Mutating a nanobody against a Schistosoma XRCC4 domain

The target was the XRCC4 N-terminal domain-containing protein from Schistosoma rodhaini.

Target sequence: MQIKLCGDAKISGYTVIFVYHENSISITAIKNGLWHTVVDSAKLDELCDLVKQTRNQYTQNLSESFSSSDPSSCFTLREEGANLNFVWSKEIKKGIKVSIYILNAILDHLRMFSLTTFI

Starting nanobody, numbered sequentially like the target: QVQLQESGGGLVQAGGSLRVSCAASGRTSGIIVMAWFRQAPGKEREFLAAMEEGAGPQYGDSVRGRFTISRDYAKNSVDLQLDGLRPEDTAVYYCAAVARRPGGGSTDYASYWGQGTQVTVSS

Predicted complex (target, then binder):
Amino acid sequence: MQIKLCGDAKISGYTVIFVYHENSISITAIKNGLWHTVVDSAKLDELCDLVKQTRNQYTQNLSESFSSSDPSSCFTLREEGANLNFVWSKEIKKGIKVSIYILNAILDHLRMFSLTTFI
Amino acid sequence: QVQLQESGGGLVQAGGSLRVSCAASGRTSGIIVMAWFRQAPGKEREFLAAMEEGAGPQYGDSVRGRFTISRDYAKNSVDLQLDGLRPEDTAVYYCAAVARRPGGGSTDYASYWGQGTQVTVSS
């Protein structure tokens, strides 16, 4: 059975959508514009290795954290110029707070053009 | 290389309904997101609704419950049903899409925008 990961949430006033498909994670953030990035298969493998998880474990944990069912986990979005920095971090040791960035992605701002404004 | 064409705008009285459609043509197989925005004169562009492959529809706070996004796979279009319209909904409504660039890397995406369709709600 293949599990497709998808989720959405409001984070810092952004609507955030992530989708696991074709061995990659697509992240879209929306507010007054669009930001998008893909954590491709190679990067995802690197992240899984870093935290010693299989791809299924990693994607399941991300989905559960995104649904707010895991109090040891959090998501942040920070604007960095025209881009967003999307961070998923998780507390890995109870009683001693150690944050490990499990997913850190830069989302590119996709420019919107109004042809009406420029004619 | 995606072309978007909005249609269905017009004049409607407050409380009325309207359906705007966004038809996509060209290299549509790479589209991963289709979304609707609007912009009234002197205001910032506002997110209304989005549909991303593999996820459910998402809505902006100001329109939740009144607007409904849907995909027509036979027509290769994304429609926005506008219900309970108010004069403050008057704006140009824009369709947008995010698609992979041909020959680009795994993070090489572009946005495509329609020319917009005017919706005017009279009191």
């Amino acid at each position: 059975m293949q599990i497709k990961l998808c989720g959405d949430a409001k984070i810092s006033g952004y609507t955030v959508i992530f989708v696991y498909h074709e061995n990659s994670i697509s992240i879209t953030a929306i507010k007054n514009g669009l930001w998008h990035t893909v954590v491709d298969s190679a990067k995802l493998d690197e992240l899984c290795d870093l935290v010693k998880q299989t791809r299924n474990q990693y994607t399941q944990n991300l989905s559960e954290s995104f649904s707010s069912s895991d109090p040891s986990s959090c998501f942040t979005l920070r604007e960095e110029g025209a881009n967003l920095n999307f961070v998923w971090s998780k507390e890995i040791k109870k009683g001693i707070k150690v944050s490990i960035y499990i997913l850190n992605a830069i989302l590119d701002h996709l420019r919107m053009f109004s042809l009406t404004t420029f004619i | 290389q995606v072309q978007l064409q909005e249609s269905g705008g017009g004049l409607v009285q407050a409380g009325g309904s309207l359906r705007v459609s966004c038809a996509a043509s060209g290299r549509t197989s790479g589209i991963i997101v289709m979304a609707w925005f609007r912009q009234a004169p002197g205001k910032e562009r506002e997110f209304l609704a989005a549909m991303e492959e593999g996820a459910g529809p998402q809505y902006g706070d100001s329109v939740r419950g009144r607007f409904t996004i849907s995909r027509d796979y036979a027509k290769n279009s994304v429609d926005l049903q506008l219900d309970g319209l108010r004069p403050e909904d008057t704006a140009v409504y824009y369709c947008a899409a995010v698609a992979r660039r041909p020959g680009g890397g795994s993070t090489d995406y572009a946005s495509y925008w329609g020319q917009g369709t005017q919706v005017t709600v009279s009191s």

Every structure and outcome here was predicted by computer, and none was measured.

The first variant, E52K+V98R, was computed to be strongly unfavorable. In the nanobody's CDR2, E52 had rested against the target's I17 and V19 and hydrogen bonded to its S26 and T28. V98, in CDR3, had nestled among the target's L34, H36 and L110. The mutant could not be placed reliably on the target. Long, positive side chains may have suited these largely hydrophobic spots poorly, though either mutation could have been responsible.

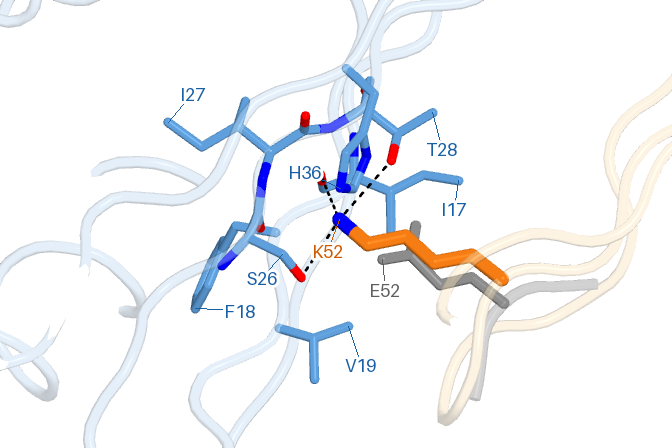
E52K near the target's I17, V19, S26 and T28, with the old side chain gray, the new one orange and target residues blue. The close-ups each come from a single predicted structure, whose polar contacts are dashed; the description keeps to bonds found in a majority of the models.

A96T+S106Y, both in CDR3, also came out as unfavorable. Threonine grazed the target's L34 just as alanine had, while tyrosine gave up serine's faint contact with the target's V38 and D40. The nanobody shifted, and the extra bulk found nothing new to hold.

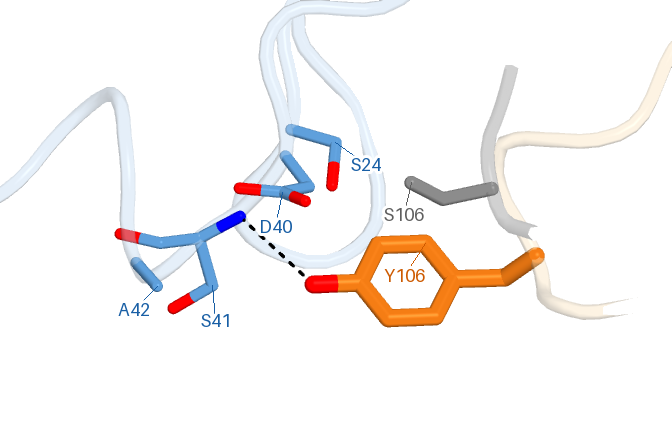
S106Y near the target's D40, S41 and A42.

The prediction for A50S, in CDR2, was unfavorable. Both side chains only brushed the target's I30, yet the binding pose moved. A hydroxyl may have been unwelcome beside that hydrophobic residue, but the contacts offered little explanation.

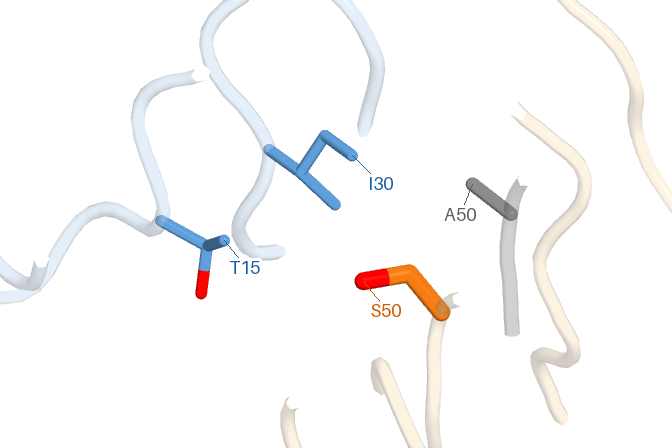
A50S beside the target's T15 and I30.

Y109K, in CDR3, was computed to be unfavorable. The tyrosine had lain across the target's H36 and V38, whereas lysine reached only H36. A new backbone hydrogen bond between the nanobody's F47 and the target's K31 did not compensate. A broad ring probably covered this stretch of strand better than a thin, charged chain.

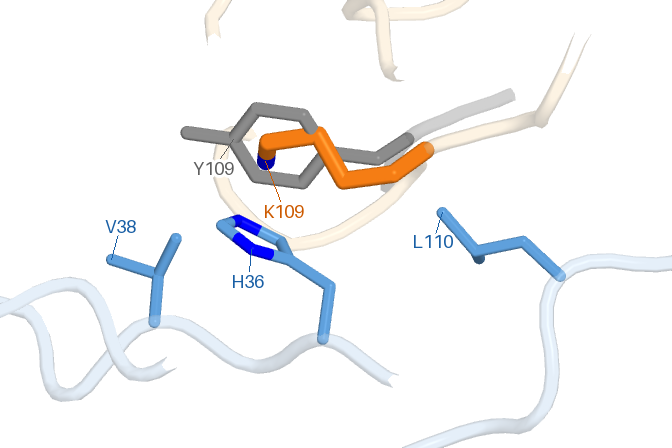
Y109K with the target's H36, V38 and L110.

Q58R+S106P was computed to be roughly neutral, so the starting sequence remained the working design. In CDR2, Q58 had touched the target's D8, T15 and I17. Arginine formed a salt bridge with D8 but let go of the other two, plausibly an even trade. Proline at 106 made no lasting contact.

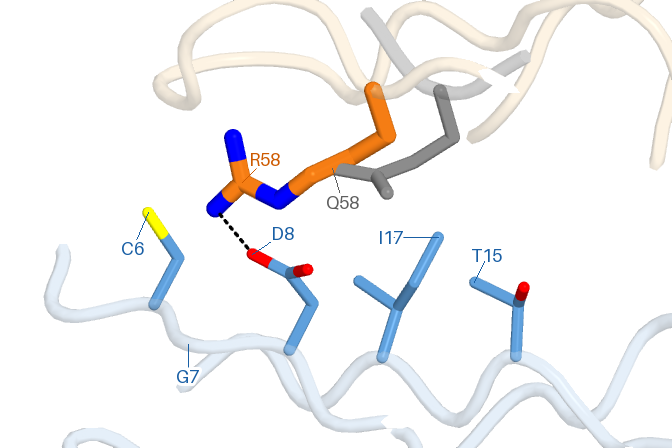
Q58R with the target's D8, T15 and I17.

T107F made no appreciable difference to the prediction and was not kept. This CDR3 threonine had leaned on the target's V38, and phenylalanine extended the contact to its D40. There was evidently room for a ring, but a charged carboxylate would offer it little hydrophobic reward.

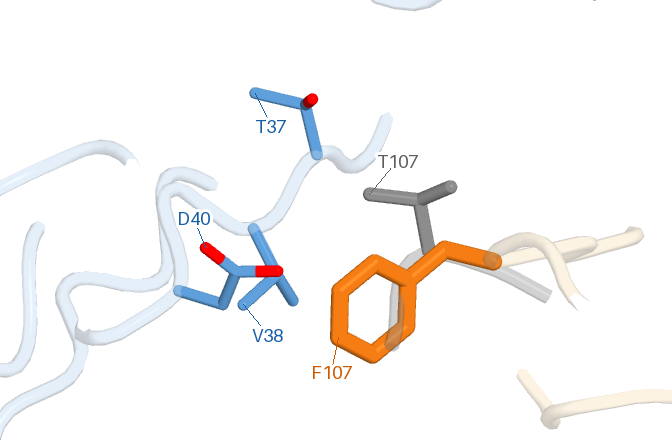
T107F beside the target's V38 and D40.

For E52L+A55R+V98F, the computed effect was strongly unfavorable. No dependable complex emerged. The variant had removed E52's hydrogen bonds, put arginine where CDR2's A55 skimmed the target's C6, I17 and V19, and enlarged V98. Phenylalanine kept position 98 hydrophobic, so crowding was one possibility, although the three mutations could not be separated.

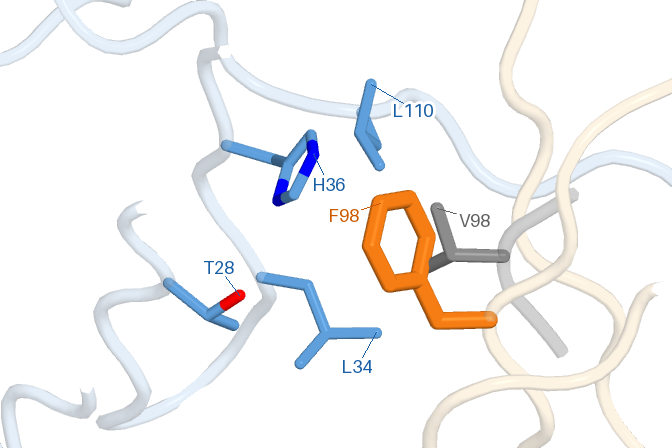
V98F among the target's L34, H36 and L110.

A50Q+S106P was likewise computed to be highly unfavorable, and its placement on the target was uncertain. Since S106P had already appeared in a neutral variant, suspicion fell on A50Q. Together with A50S, it suggested that the space beside the target's I30 preferred a small, nonpolar side chain.

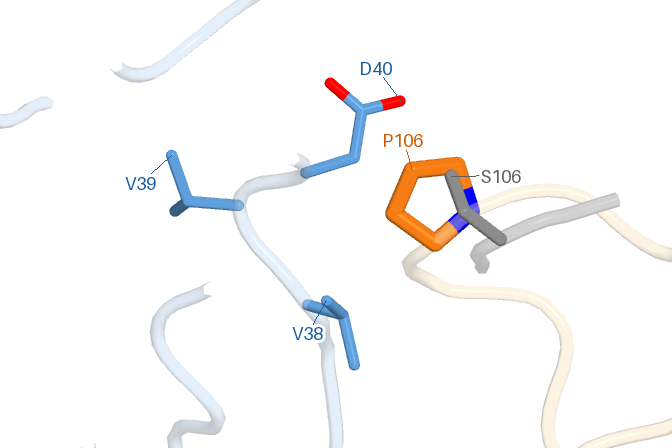
S106P near the target's V38, V39 and D40, with the variant laid onto the earlier design's pose.

E52P+G54N+Y109L proved unfavorable in the calculation, and the nanobody moved. Proline at 52 retained the target's I17 but lost V19 and the hydrogen bonds. Asparagine at 54, also in CDR2, swapped glycine's slight contact with the target's C6 and V19 for an equally slight one with its K4. Leucine at 109, like lysine before it, held the target's H36 but missed V38, which may have contributed.

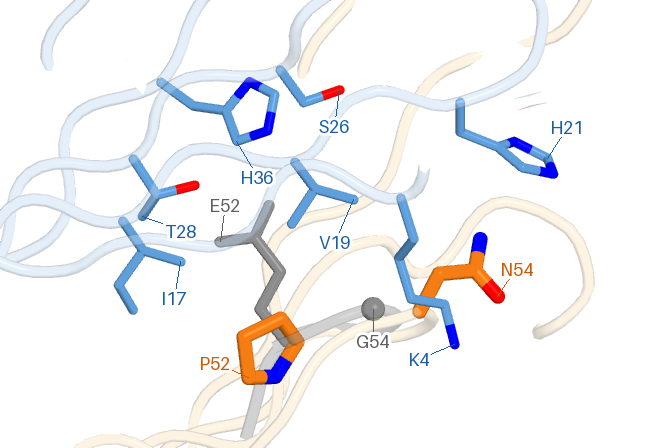
E52P and G54N near the target's K4, I17, V19, S26 and T28.

V98Y+S106G was computed to be very unfavorable, leaving no credible binding pose. Serine 106 had had little contact to lose, although glycine could have loosened the loop. Every variant that enlarged V98 had now ended this way. Each carried other mutations, but the pattern suggested limited room beside the target's L34 and H36.

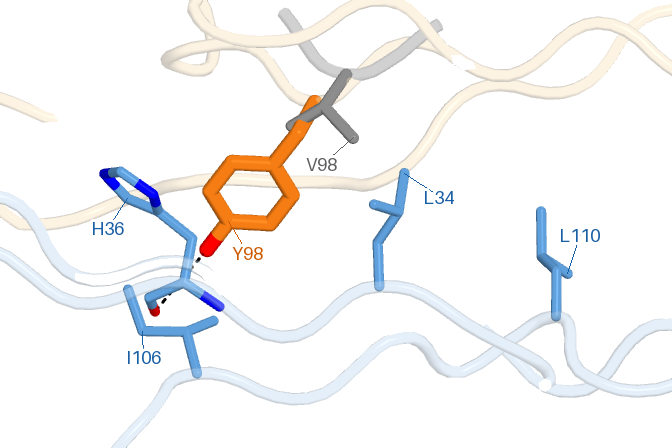
V98Y with the target's L34, H36 and L110.

S111D, in CDR3, was computed to be favorable and became the working design. Serine had hydrogen bonded to the backbone of the target's R111. Aspartate bonded to the backbone of the target's M112 instead and settled against its L110 and R111. Elsewhere, the nanobody's R100 gained a salt bridge to the target's E22, and the nanobody's W113 met the target's L34. Carboxylates readily accept hydrogen bonds from backbone amides, which may have helped secure the loop.

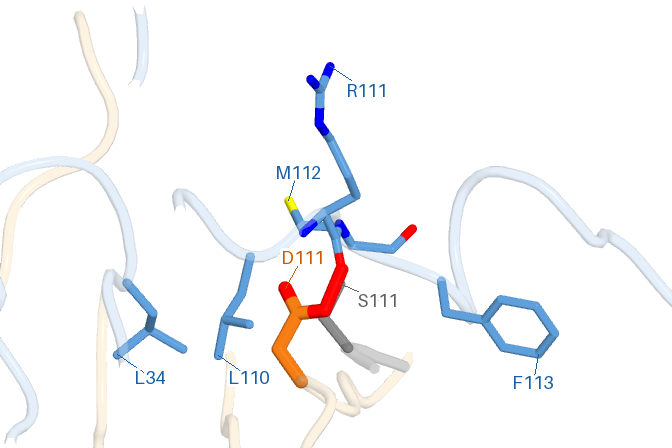
S111D beside the target's L110, R111 and M112.

With I32V+E52V the prediction was favorable, and both mutations were carried forward. In CDR1, valine preserved isoleucine's contact with the target's H36. E52, which in the working design lay against the target's C6, I17 and V19 without its earlier hydrogen bonds, gave way to a valine touching only I17. As the pose shifted, the nanobody's F37 gained contact with the target's N32, and the backbone of its G54 bonded to the target's K4. The R100 salt bridge disappeared, as did the contacts of the nanobody's F47 and V98 with the target's T15 and L110, respectively. Removing a charge from a hydrophobic surface may have helped, but neither mutation was tested alone.

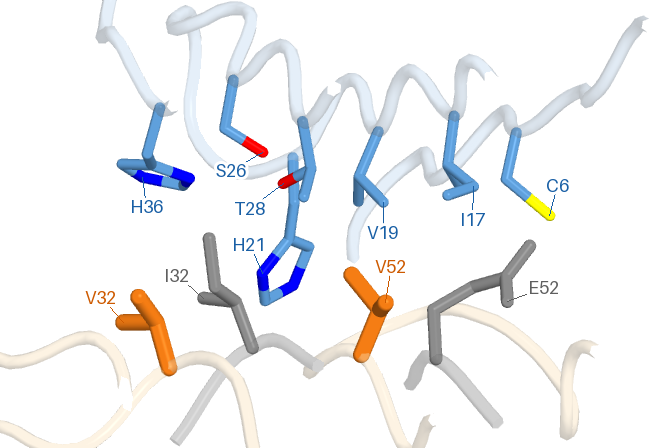
E52V and I32V with the target's I17, V19, T28 and H36.

V32T was computed to be unfavorable. Threonine, nearly the same shape as valine, replaced the nonpolar contact with the target's H36 by a hydrogen bond to it. That bond apparently did not repay the cost of drawing a hydroxyl out of water.

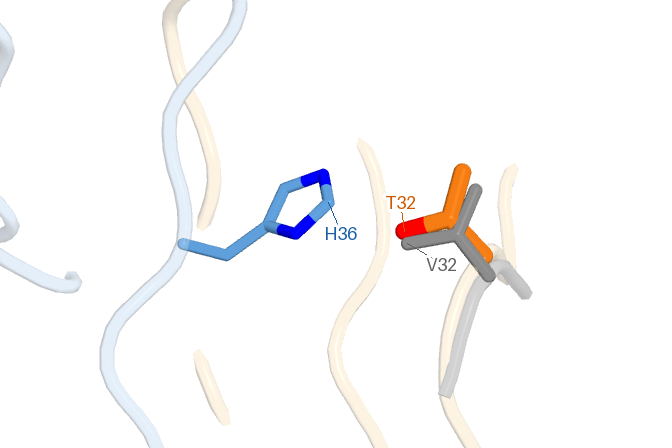
V32T beside the target's H36.

G56P+G105F+D111T gave a favorable computed result and became the working design. Aspartate 111, by then touching the target's L110 and bonded to its backbone, became a threonine that did both with the target's L34. Threonine's hydroxyl and methyl suited that double role. Proline 56, in CDR2, brought a light touch on the target's C6, while CDR3's position 105 stayed clear of the target. The nanobody lost its G54 hydrogen bond and F37's contact with the target's L34. Replacing glycines may also have stiffened the loops, so no single mutation could be credited.

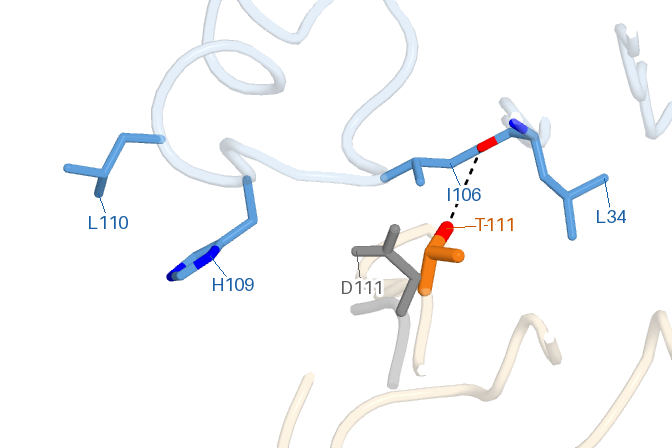
D111T with the target's L34, H109 and L110.

The calculation rated S106I+T107S unfavorable. Position 106 made no stable contact as either serine or isoleucine, while serine at 107 only grazed the target's V38. Losing threonine's methyl group was a plausible cause.

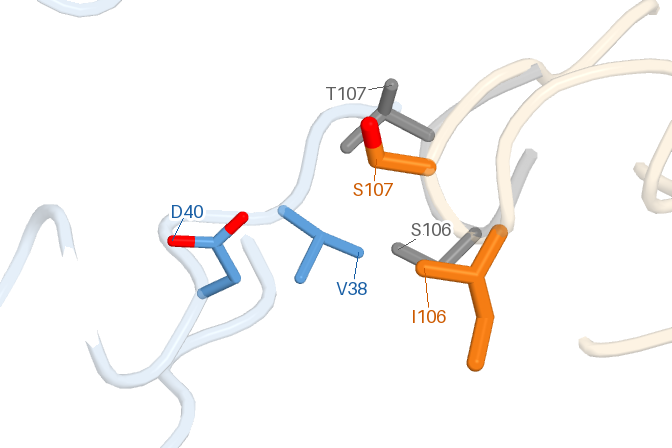
T107S and S106I near the target's V38 and D40.

V33F+R101M+T111S was computed to be strongly unfavorable. In CDR1, phenylalanine extended valine's contact with the target's L34 to its T28 and I30. In CDR3, methionine reached the target's R111 and F113, where arginine had made no lasting contact. Serine 111 abandoned the target's L34 to touch its L110 and hydrogen bond with the backbone of its R111 and F113. The pose shifted, and the nanobody's F37 and F47 regained the target's L34 and T15. However, V32 lost the target's H36, F37 lost the target's G33, and the nanobody's R64 came close to the like-charged target K10. The added contacts seemed to come at the expense of a better overall fit.

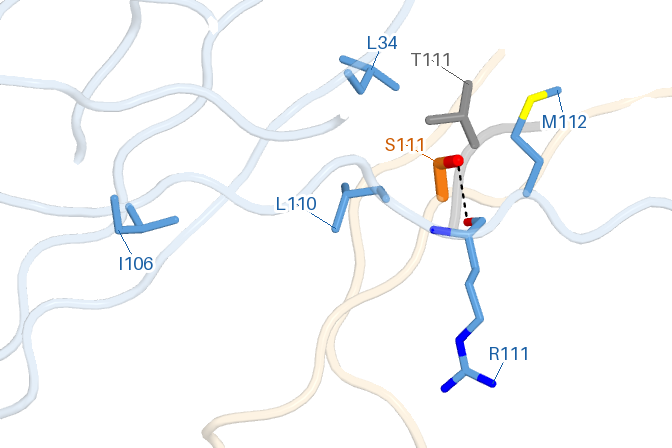
T111S among the target's L34, L110 and R111.

The best design overall therefore carried I32V+E52V+G56P+G105F+S111T. It was computed to be far more favorable than the start, with a confidently predicted interface.

Final sequence: QVQLQESGGGLVQAGGSLRVSCAASGRTSGIVVMAWFRQAPGKEREFLAAMVEGAPPQYGDSVRGRFTISRDYAKNSVDLQLDGLRPEDTAVYYCAAVARRPGGFSTDYATYWGQGTQVTVSS

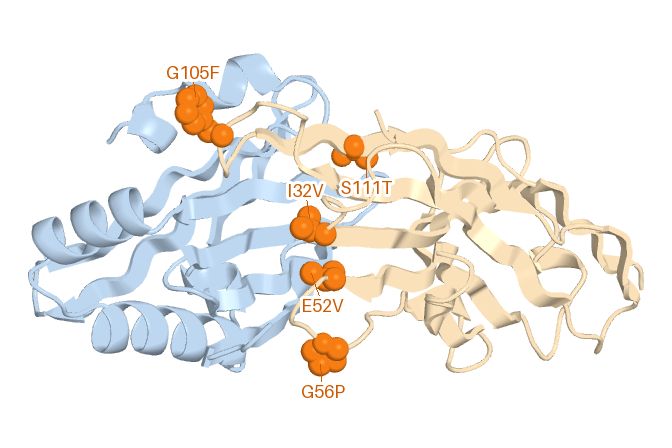
The whole final complex, with the target pale blue, the nanobody pale orange and side chains that differ from the start as orange spheres.

The predictions favored a binder that covered the target's I30, L34, H36 and V38 with well-fitted, mostly nonpolar side chains. On the nanobody, that meant valines at 32, 33 and 98 around the target's L34 and H36, a tyrosine at 109 spanning H36 and V38, and threonine or phenylalanine at 107 against V38. Framework F37 and F47 covered the target's I30, while V52 met its I17 and T28. Polar side chains completed the interface: the nanobody's T111 and R45 bonded to the target backbone at L34 and N32, its Q58 lay against the target's D8 and I17, and its D61 paired with the target's K10.

The predictions argued against polar replacements at nanobody positions 32 and 50 and against giving up the ring at 109. Less certainly, because those mutations came in combinations, they also disfavored enlarging 98 or trimming 107. They favored preserving the fit around the target's L34 and H36 over simply adding contacts.